Nanobody design against TsaB from Borreliaceae

The surface covered by this nanobody ran across neighboring helices, nearby loops and part of a β-sheet, mixing hydrophobic patches with acidic side chains. It belonged to TsaB, the dimerization subunit of the tRNA threonylcarbamoyltransferase complex. All structures and binding effects described here were computed, and none was measured.

Target sequence: MMNTLAIEYSYRTLLIYFEINDEVLSIVKYKDEINYSISVPKLFNDFVLENSIDLNQLDLLINSSGPGSFTGLRISLSFIKGLSLGLSVPFVNIPTFDVFARLVHTRADKLVLSFTAGRYFLGCYRDFRLCGGIFCFSESELFEYLDNLDSKFIIVGNGIEFVCEKLKNKFEIFSDLEPFGAVLTELGKLKYLERGRQGDDILSGPFYVRLSDAEINSHLLK

Starting nanobody: QVQLVESGGGLVQAGDSLTLSCAASGRTYSVYAMGWFRQHPGKEREFVASIILISGRTYYADSVKGRFTISRDDVKNMVYLQMNSLKPEDTAVYYCAASDYPYRIRKAENYKYWGQGTQVTVSS

Here is the predicted structure of the unmutated complex.
């Protein structure tokens, strides 16, 4: 039995998700509930103490590495790396979009879509694999791109609620995101085992969009 | 609204092998784990084997480890139980089950969908 901690902070919510001795313990906090007076380390420590979690039982740490909120991704990765060093426990990064693609457990083609920092990030998945990288669009660019698609895709992701009704005109939307922590955890375990029980390098960083670096710096394009 | 249909049961002799199949249909894209349970006459259902469909990780009851192998075919939405070196005490009704969550997959109460069962009889 592999005991794990997974952390996701790529969007609006912090998820802390433990699997200890075949039991799940988790907490979700919205970003606006995590302010200057409530830090991620304090929230984590309080949760661990309140639930009598023995951190020395952990075998693997798992981080959702983006794309997403740059500040959230830095916080979660720095926190996971600190735990890894302090507990002598390996960690792995899992691309956030891979988790979304796996939430829809079917071979159907998928568009993983996420809104953060005023931009839409889009990845096309076939057979659970990212095809051609992740695009960064304005809203108008997104809908221009989507209007030219003839294939049936299932859309999954976060932060898309304001465009959801327009998307439903052409696409099926998969909305059940509750299993995110469990799926992230299973992908993390898979990566760890396939590497012969080796974690990621402490120098590894968040997953960044390769295309449109100038568009990622959107304040320069306004 | 997932339907599960088992097949492959029957009468075999001790030491024989048998493969059970489970076909899943319906709203399968929210199914994250599948398993096999069995029910001996007059007993409650007991865990046999399970697979987490996301990762392919497998779990076995101690009584079947090394003899039984669970596997999957994601293209066909099939899960299989290869049963080798069968013993008379393996005689039971075997049930396929599916879960909408990929943890606590050894316990029957965490499975939402069930097949009708298939009889396996192992004569000595």
């Amino acid at each position: 039995m592999m005991n794990t901690l997974a952390i996701e902070y790529s969007y609006r919510t912090l998820l802390i998700y433990f699997e200890i001795n075949d039991e799940v313990l988790s907490i979700v906090k919205y970003k606006d509930e995590i302010n200057y007076s409530i830090s991620v380390p304090k929230l984590f420590n309080d949760f661990v103490l309140e639930n009598s979690i023995d951190l020395n039982q952990l075998d693997l740490l798992i981080n959702s590495s983006g794309p997403g909120s740059f500040t959230g991704l830095r916080i979660s990765l720095s926190f996971i790396k600190g735990l890894s060093l302090g507990l002598s426990v390996p960690f792995v990064n899992i691309p956030t979009f891979d988790v979304f693609a796996r939430l829809v457990h079917t071979r159907a083609d998928k568009l993983v879509l996420s809104f953060t920092a005023g931009r839409y990030f889009l990845g096309c998945y076939r057979d659970f694999r990212l095809c051609g990288g992740i695009f960064c669009f304005s809203e108008s660019e997104l809908f221009e791109y989507l209007d030219n698609l003839d294939s049936k895709f299932i859309i999954v992701g976060n932060g898309i609620e304001f465009v959801c009704e327009k998307l439903k005109n052409k696409f099926e939307i998969f909305s059940d995101l509750e299993p995110f922590g469990a799926v992230l955890t299973e992908l993390g375990k898979l990566k760890y085992l396939e590497r012969g029980r080796q974690g990621d390098d402490i120098l590894s960083g968040p997953f960044y969009v390769r295309l449109s670096d100038a568009e990622i710096n959107s304040h320069l394009l306004k | 609204q997932v339907q599960l249909v088992e097949s492959g049961g029957g009468l075999v002799q001790a030491g024989d092998s048998l493969t059970l199949s489970c076909a899943a249909s319906g709203r399968t894209y929210s199914v994250y784990a599948m398993g096999w349970f069995r029910q001996h006459p007059g007993k409650e259902r007991e865990f046999v084997a399970s697979i987490i469909l996301i990762s392919g990780r497998t779990y076995y009851a101690d009584s079947v480890k090394g003899r039984f192998t669970i596997s999957r075919d994601d293209v066909k939405n099939m899960v299989y139980l290869q049963m080798n070196s069968l013993k008379p005490e393996d005689t039971a009704v075997y049930y396929c089950a599916a879960s909408d969550y990929p943890y606590r997959i050894r316990k029957a109460e965490n499975y939402k969908y069930w097949g009708q069962g298939t009889q396996v009889t192992v004569s000595s």

Numbering ran sequentially along each chain, without an antibody scheme. Every mutant was made from the current lead, initially the starting nanobody, and compared with it.

1. Benchmarked against the current lead, Ile105→Leu in CDR3 came out lower in predicted binding. Ile105 had no steady contact with the target, and the mutant could not be placed reliably, so contacts offered no explanation. The β-branched isoleucine may have helped shape the loop.

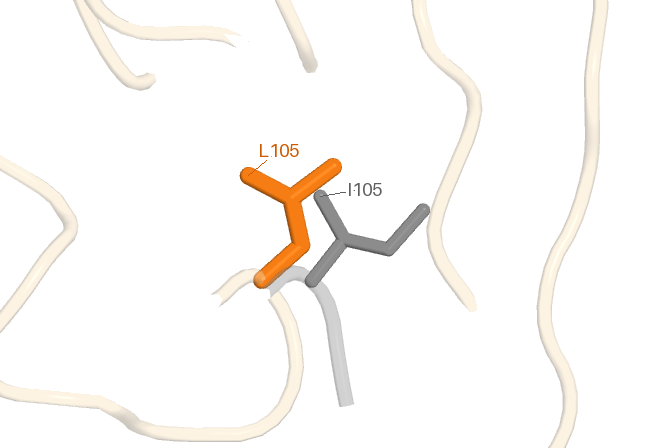
Ile105→Leu, with the old side chain gray and the new one orange; target residues, blue in these close-ups, are too distant to appear. Each close-up shows one of several predicted models, with close polar atoms joined by dashes; the text goes by what most predictions agree on, which may be fewer bonds.

2. The Ser55→Tyr mutant, in CDR2, was predicted to be a far weaker binder. Serine had hydrogen-bonded to the target's helical Glu186, whereas tyrosine yielded no dependable model of the complex. A large ring probably could not fit where the small hydroxyl group had sat.

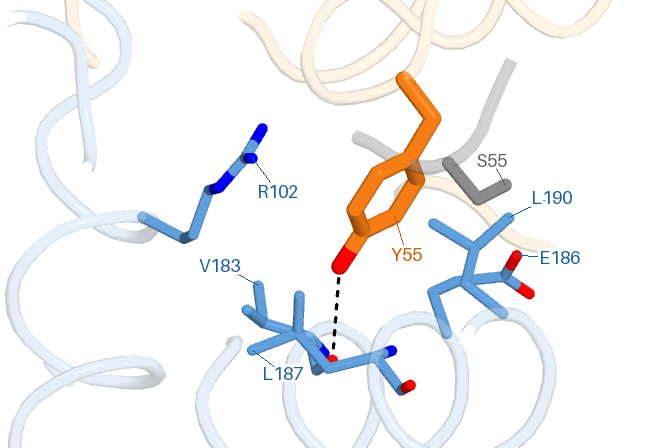
Ser55→Tyr with target Arg102, Val183, Glu186, Leu187 and Leu190.

3. For Tyr103→Phe in CDR3, the computed effect on binding was favorable. Tyrosine had rested against target Val24, while phenylalanine also reached Glu19, Asp22 and Glu23. Elsewhere, binder Tyr101 gained a hydrogen bond to target Tyr17, and CDR2 packed more extensively. Removing the hydroxyl perhaps let the ring settle closer to the sheet. This mutant became the current lead.

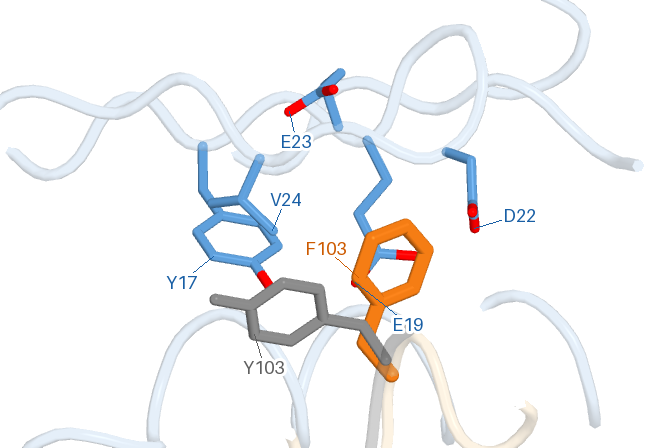
Tyr103→Phe with target Tyr17, Glu19, Asp22, Glu23 and Val24.

4. The verdict on Ser30→Asn in CDR1 was improved predicted binding. Both side chains lay against target Phe174, so the local contacts did not explain the gain. Neighboring binder Val31 acquired a backbone hydrogen bond to target His105, which suggested a small adjustment of the loop. Asn30 was carried forward.

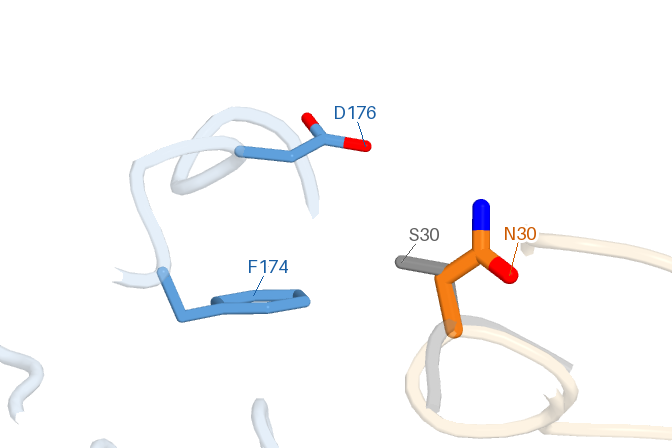
Ser30→Asn with target Phe174 and Asp176.

5. Set against the current lead, Asp100→Thr in CDR3 came out about equal in modelled binding. Aspartate had sat near the like charge of target Asp176, and threonine only grazed target Pro179. Relieving that apparent repulsion seemed to be worth little here, and the lead stayed as it was.

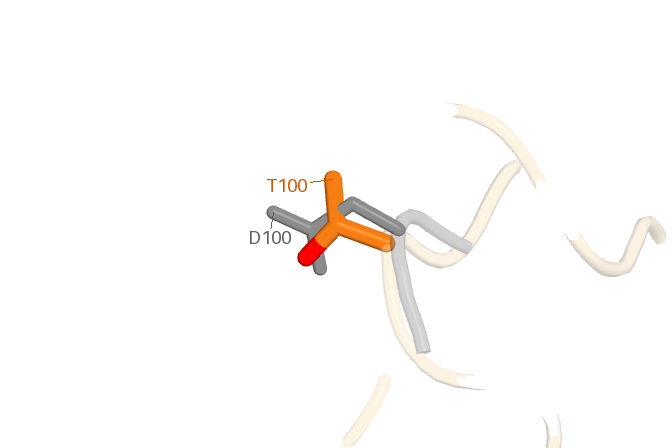
Asp100→Thr, with no target residue near enough to be drawn.

6. The Asp100→Thr/Phe103→Asn mutant was predicted to be a stronger binder. Thr100 again merely brushed target Pro179. Asn103 gave up the ring's broad packing and instead hydrogen-bonded to target Tyr17 and Glu19. Binder Tyr101 switched its hydrogen bond from target Tyr17 to Glu178, and binder Pro102 gained contact with target Val183 and Glu186.

Because Thr100 alone had been neutral, the gain probably came from Asn103, whose amide could both donate and accept hydrogen bonds. Both replacements entered the current lead.

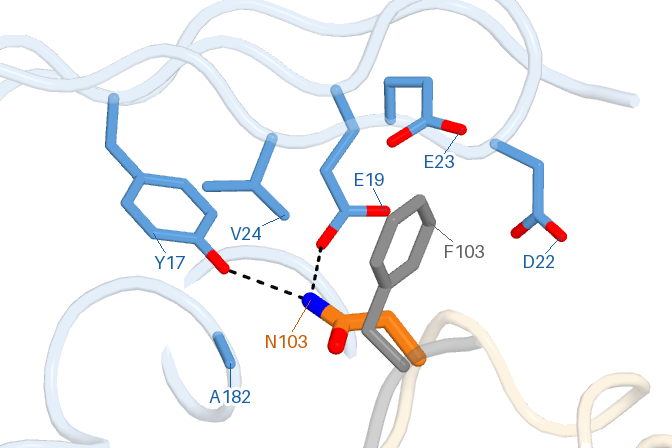
Phe103→Asn with target Tyr17, Glu19, Asp22, Glu23, Val24 and Ala182.

7. For Asn103→Met, the predicted effect on binding was strongly unfavorable. Methionine lay against target Glu19 and Val24 but lost the hydrogen bonds to Tyr17 and Glu19, and binder Pro102 slipped off target Glu186. Flexible hydrophobic packing was apparently a poor substitute for those polar contacts.

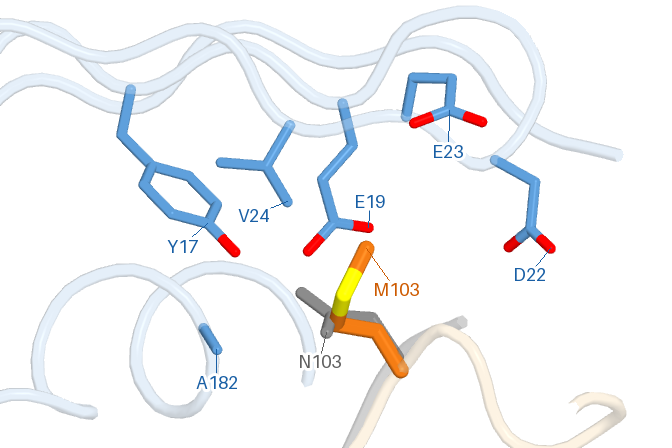
Asn103→Met with target Tyr17, Glu19, Asp22, Glu23, Val24 and Ala182.

8. The verdict on Tyr32→Gly/Asn103→Ile was greatly reduced predicted binding, with no trustworthy pose. Tyr32, in CDR1, had hydrogen-bonded to the backbone of target Leu103 and nestled among Leu103, His105, Pro179 and Val183. Glycine offered no side chain for this, and isoleucine could not make the hydrogen bonds of Asn103. Either loss might have been enough.

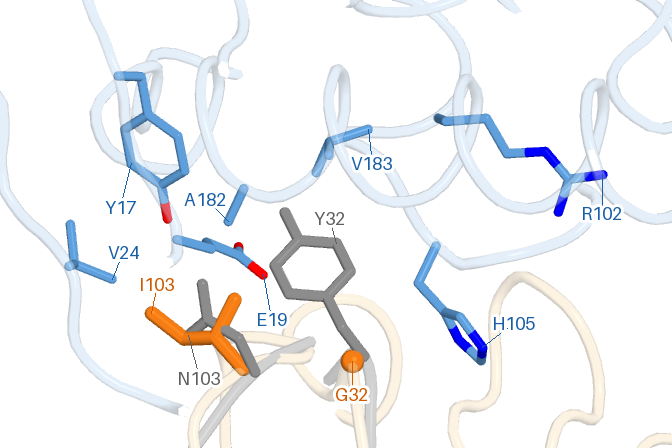
Tyr32→Gly/Asn103→Ile with target Tyr17, Glu19, Val24, Arg102, His105, Ala182 and Val183.

9. Compared with the current lead, Tyr29→Ser/Ser55→Arg fell far lower in computed binding and had no well-defined pose. Tyr29, in CDR1, had covered target Val104, Thr106, Ile154 and Phe174, a patch serine was too small to fill. Arginine replaced a serine fitted against target Glu186 and Leu190, and its bulk may have outweighed any charge attraction. The two effects could not be separated.

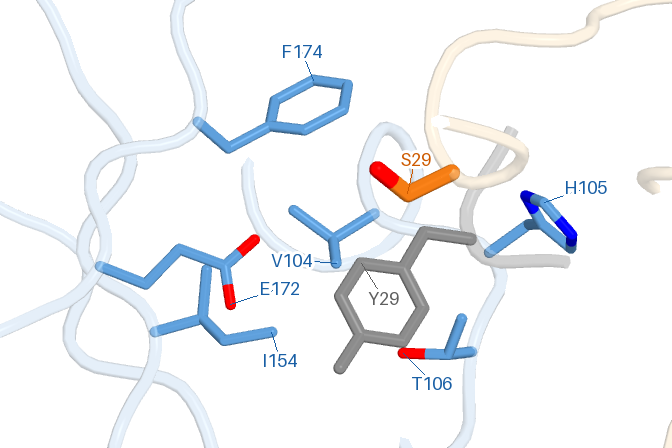
Tyr29→Ser with target Val104, His105, Thr106, Ile154, Glu172 and Phe174.

10. The Ile54→Asn/Arg106→His mutant was expected to bind far more weakly, and its position on the target was uncertain. Ile54, in CDR2, had packed among target Arg102, Val183, Glu186 and Leu187, while Arg106, in CDR3, had touched only target Met1. A polar amide plausibly suited the partly hydrophobic helical site poorly, though neither replacement was tested alone.

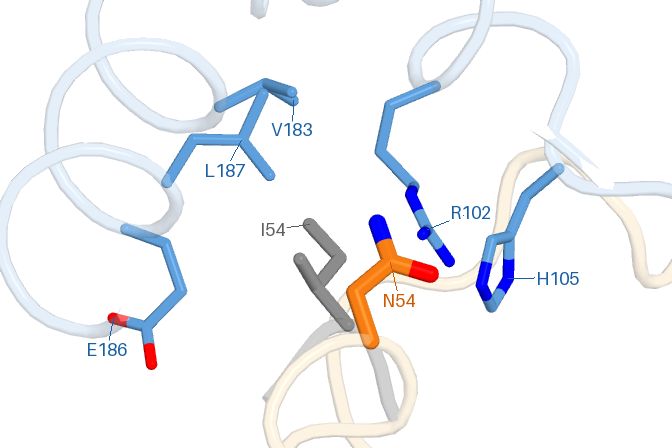
Ile54→Asn, laid onto the earlier design's pose, with target Arg102, His105, Val183, Glu186 and Leu187.

11. For Tyr32→Thr/Arg104→Asn, the modelled effect on binding was strongly unfavorable. Threonine kept no steady hold on the tyrosine's site, and binder Val31 lost its bond to target His105. In CDR3, Arg104 had packed against target Asp22 and Val24, with a backbone hydrogen bond to Asp22, whereas asparagine only skimmed that stretch. Both shorter side chains seemed to lack reach, so neither could take sole blame.

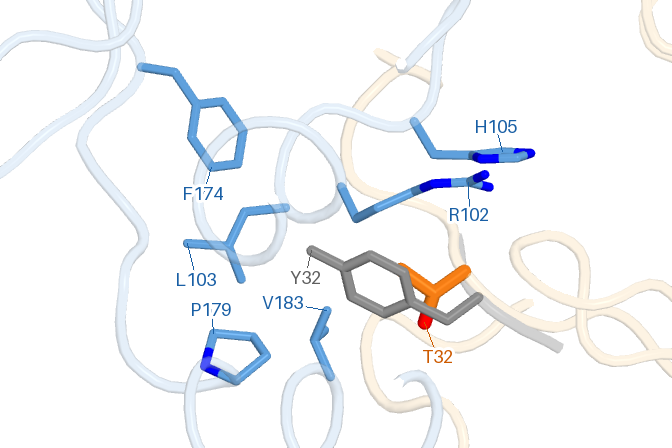
Tyr32→Thr with target Arg102, Leu103, His105, Phe174, Pro179 and Val183.

12. The verdict on Arg106→Gln was essentially unchanged predicted binding. Arginine's packing on target Met1 gave way to glancing contact with Met1 and Asp22, and binder Arg104 lost its backbone bond to Asp22. These contacts appeared dispensable, which hinted that position 54 had mattered more in mutant 10. The lead kept Arg106.

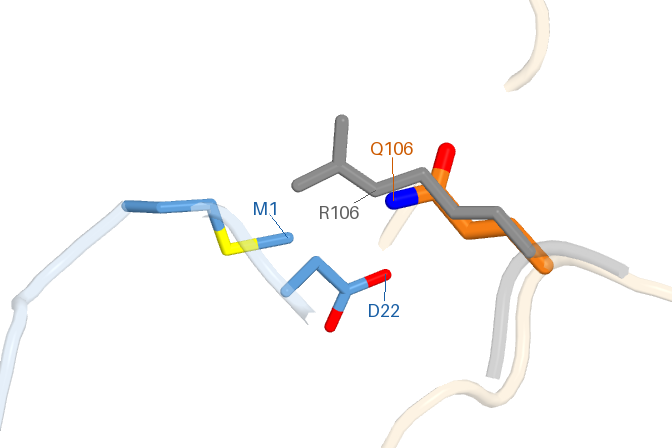
Arg106→Gln with target Met1 and Asp22.

13. Benchmarked against the current lead, Ile52→Tyr in CDR2 was far lower in predicted binding. Both side chains leaned on target Glu186, and binder Ile54 even gained a backbone hydrogen bond to target Arg102. However, binder Pro102 lost contact with target Glu186, and Arg104 its bond to target Asp22. The larger ring may have pushed CDR3 out of place.

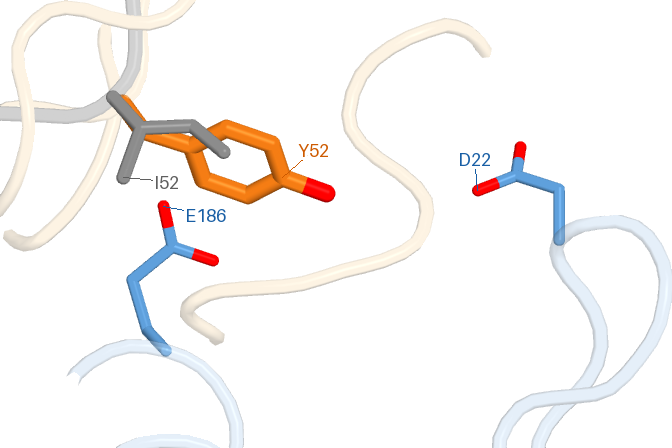
Ile52→Tyr with target Asp22 and Glu186.

14. The Ile54→Tyr/Arg57→Asn mutant was computed to be a far weaker binder, with no convincing placement. Tyrosine may have crowded the helical site that held Ile54. Asparagine removed the CDR2 salt bridge from Arg57 to target Glu186, along with a like-charge approach to target Lys189. The share of each replacement remained unknown.

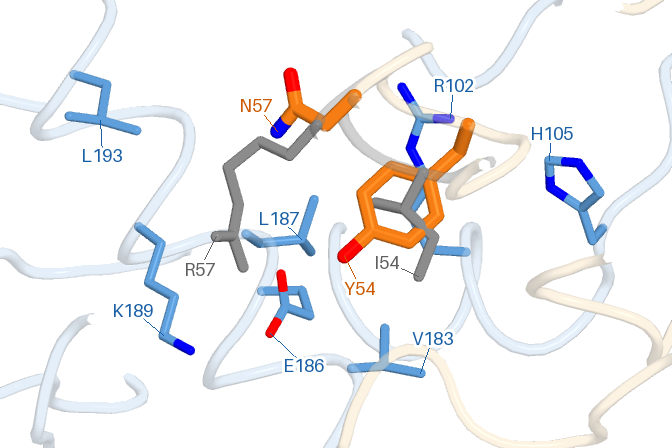
Ile54→Tyr/Arg57→Asn with target Arg102, His105, Val183, Glu186, Leu187, Lys189 and Leu193.

15. For Ile52→Asp, the predicted effect on binding was unfavorable. Packing against target Glu186 was exchanged for a negative charge beside it. Binder Ser55 lost its hydrogen bond and packing with Glu186, and Pro102 left target Val183. Repulsion was the likely cause, although it cost less than tyrosine had at this position.

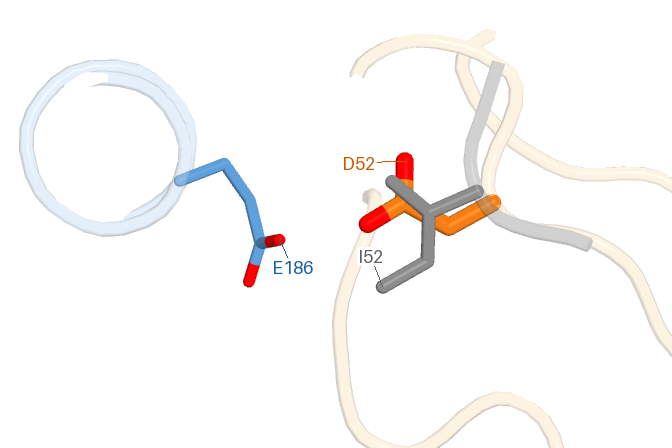
Ile52→Asp with target Glu186.

16. The verdict on Tyr32→His was little change in modelled binding. Histidine kept the hydrogen bond to the backbone of target Leu103, added another to that of Arg102, and still packed on Leu103 and Val183. It lost target His105 and Pro179, and hydrogen bonds from binder Val31, Tyr101 and Arg104 also disappeared. A smaller ring that could donate hydrogen bonds apparently sufficed, but the lead kept Tyr32.

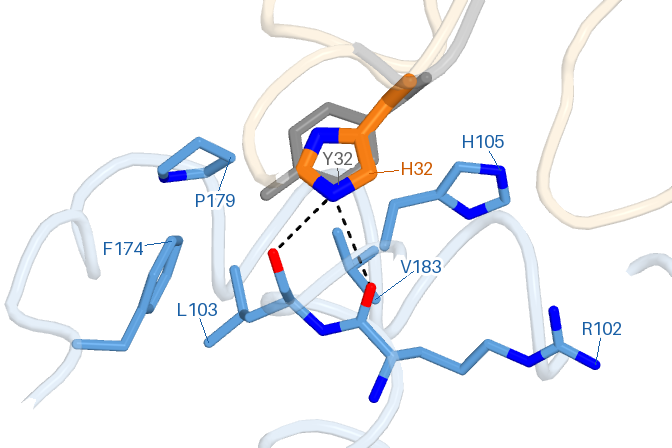
Tyr32→His with target Arg102, Leu103, His105, Phe174, Pro179 and Val183.

The best design overall was mutant 6, which differed from the start by Ser30→Asn/Asp100→Thr/Tyr103→Asn. Its predicted binding was far better than that of the starting nanobody, and its interface was modelled with confidence.

Final nanobody: QVQLVESGGGLVQAGDSLTLSCAASGRTYNVYAMGWFRQHPGKEREFVASIILISGRTYYADSVKGRFTISRDDVKNMVYLQMNSLKPEDTAVYYCAASTYPNRIRKAENYKYWGQGTQVTVSS

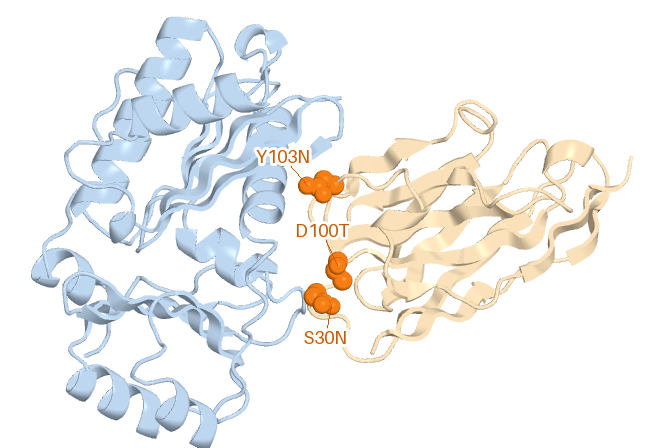
The final complex, with the target pale blue, the binder pale orange and side chains differing from the start as orange spheres.

What the predictions favored for this target was a close fit in each CDR. In CDR3, the clearest preference was a small amide at position 103, hydrogen-bonding to target Tyr17 and Glu19. In CDR1, position 32 accepted either tyrosine or histidine, rings able to bond to the target backbone at Leu103. Tyr29 covered the hydrophobic patch around target Phe174, and asparagine was preferred to serine at position 30.

In CDR2, the predictions favored surrounding target Glu186 with a moderately sized hydrophobic Ile52, a small hydrogen-bonding Ser55 and a positive Arg57, while Ile54 packed against target Val183 and Leu187. The case for Tyr29, Ile54, Arg57 and Arg104 rested only on contacts and paired replacements. Binder positions 100 and 106 showed some tolerance.

The changes to avoid were tyrosine at binder position 52 or 55, negative charge beside target Glu186, methionine at 103, leucine at 105 and, less certainly, very small side chains at 32.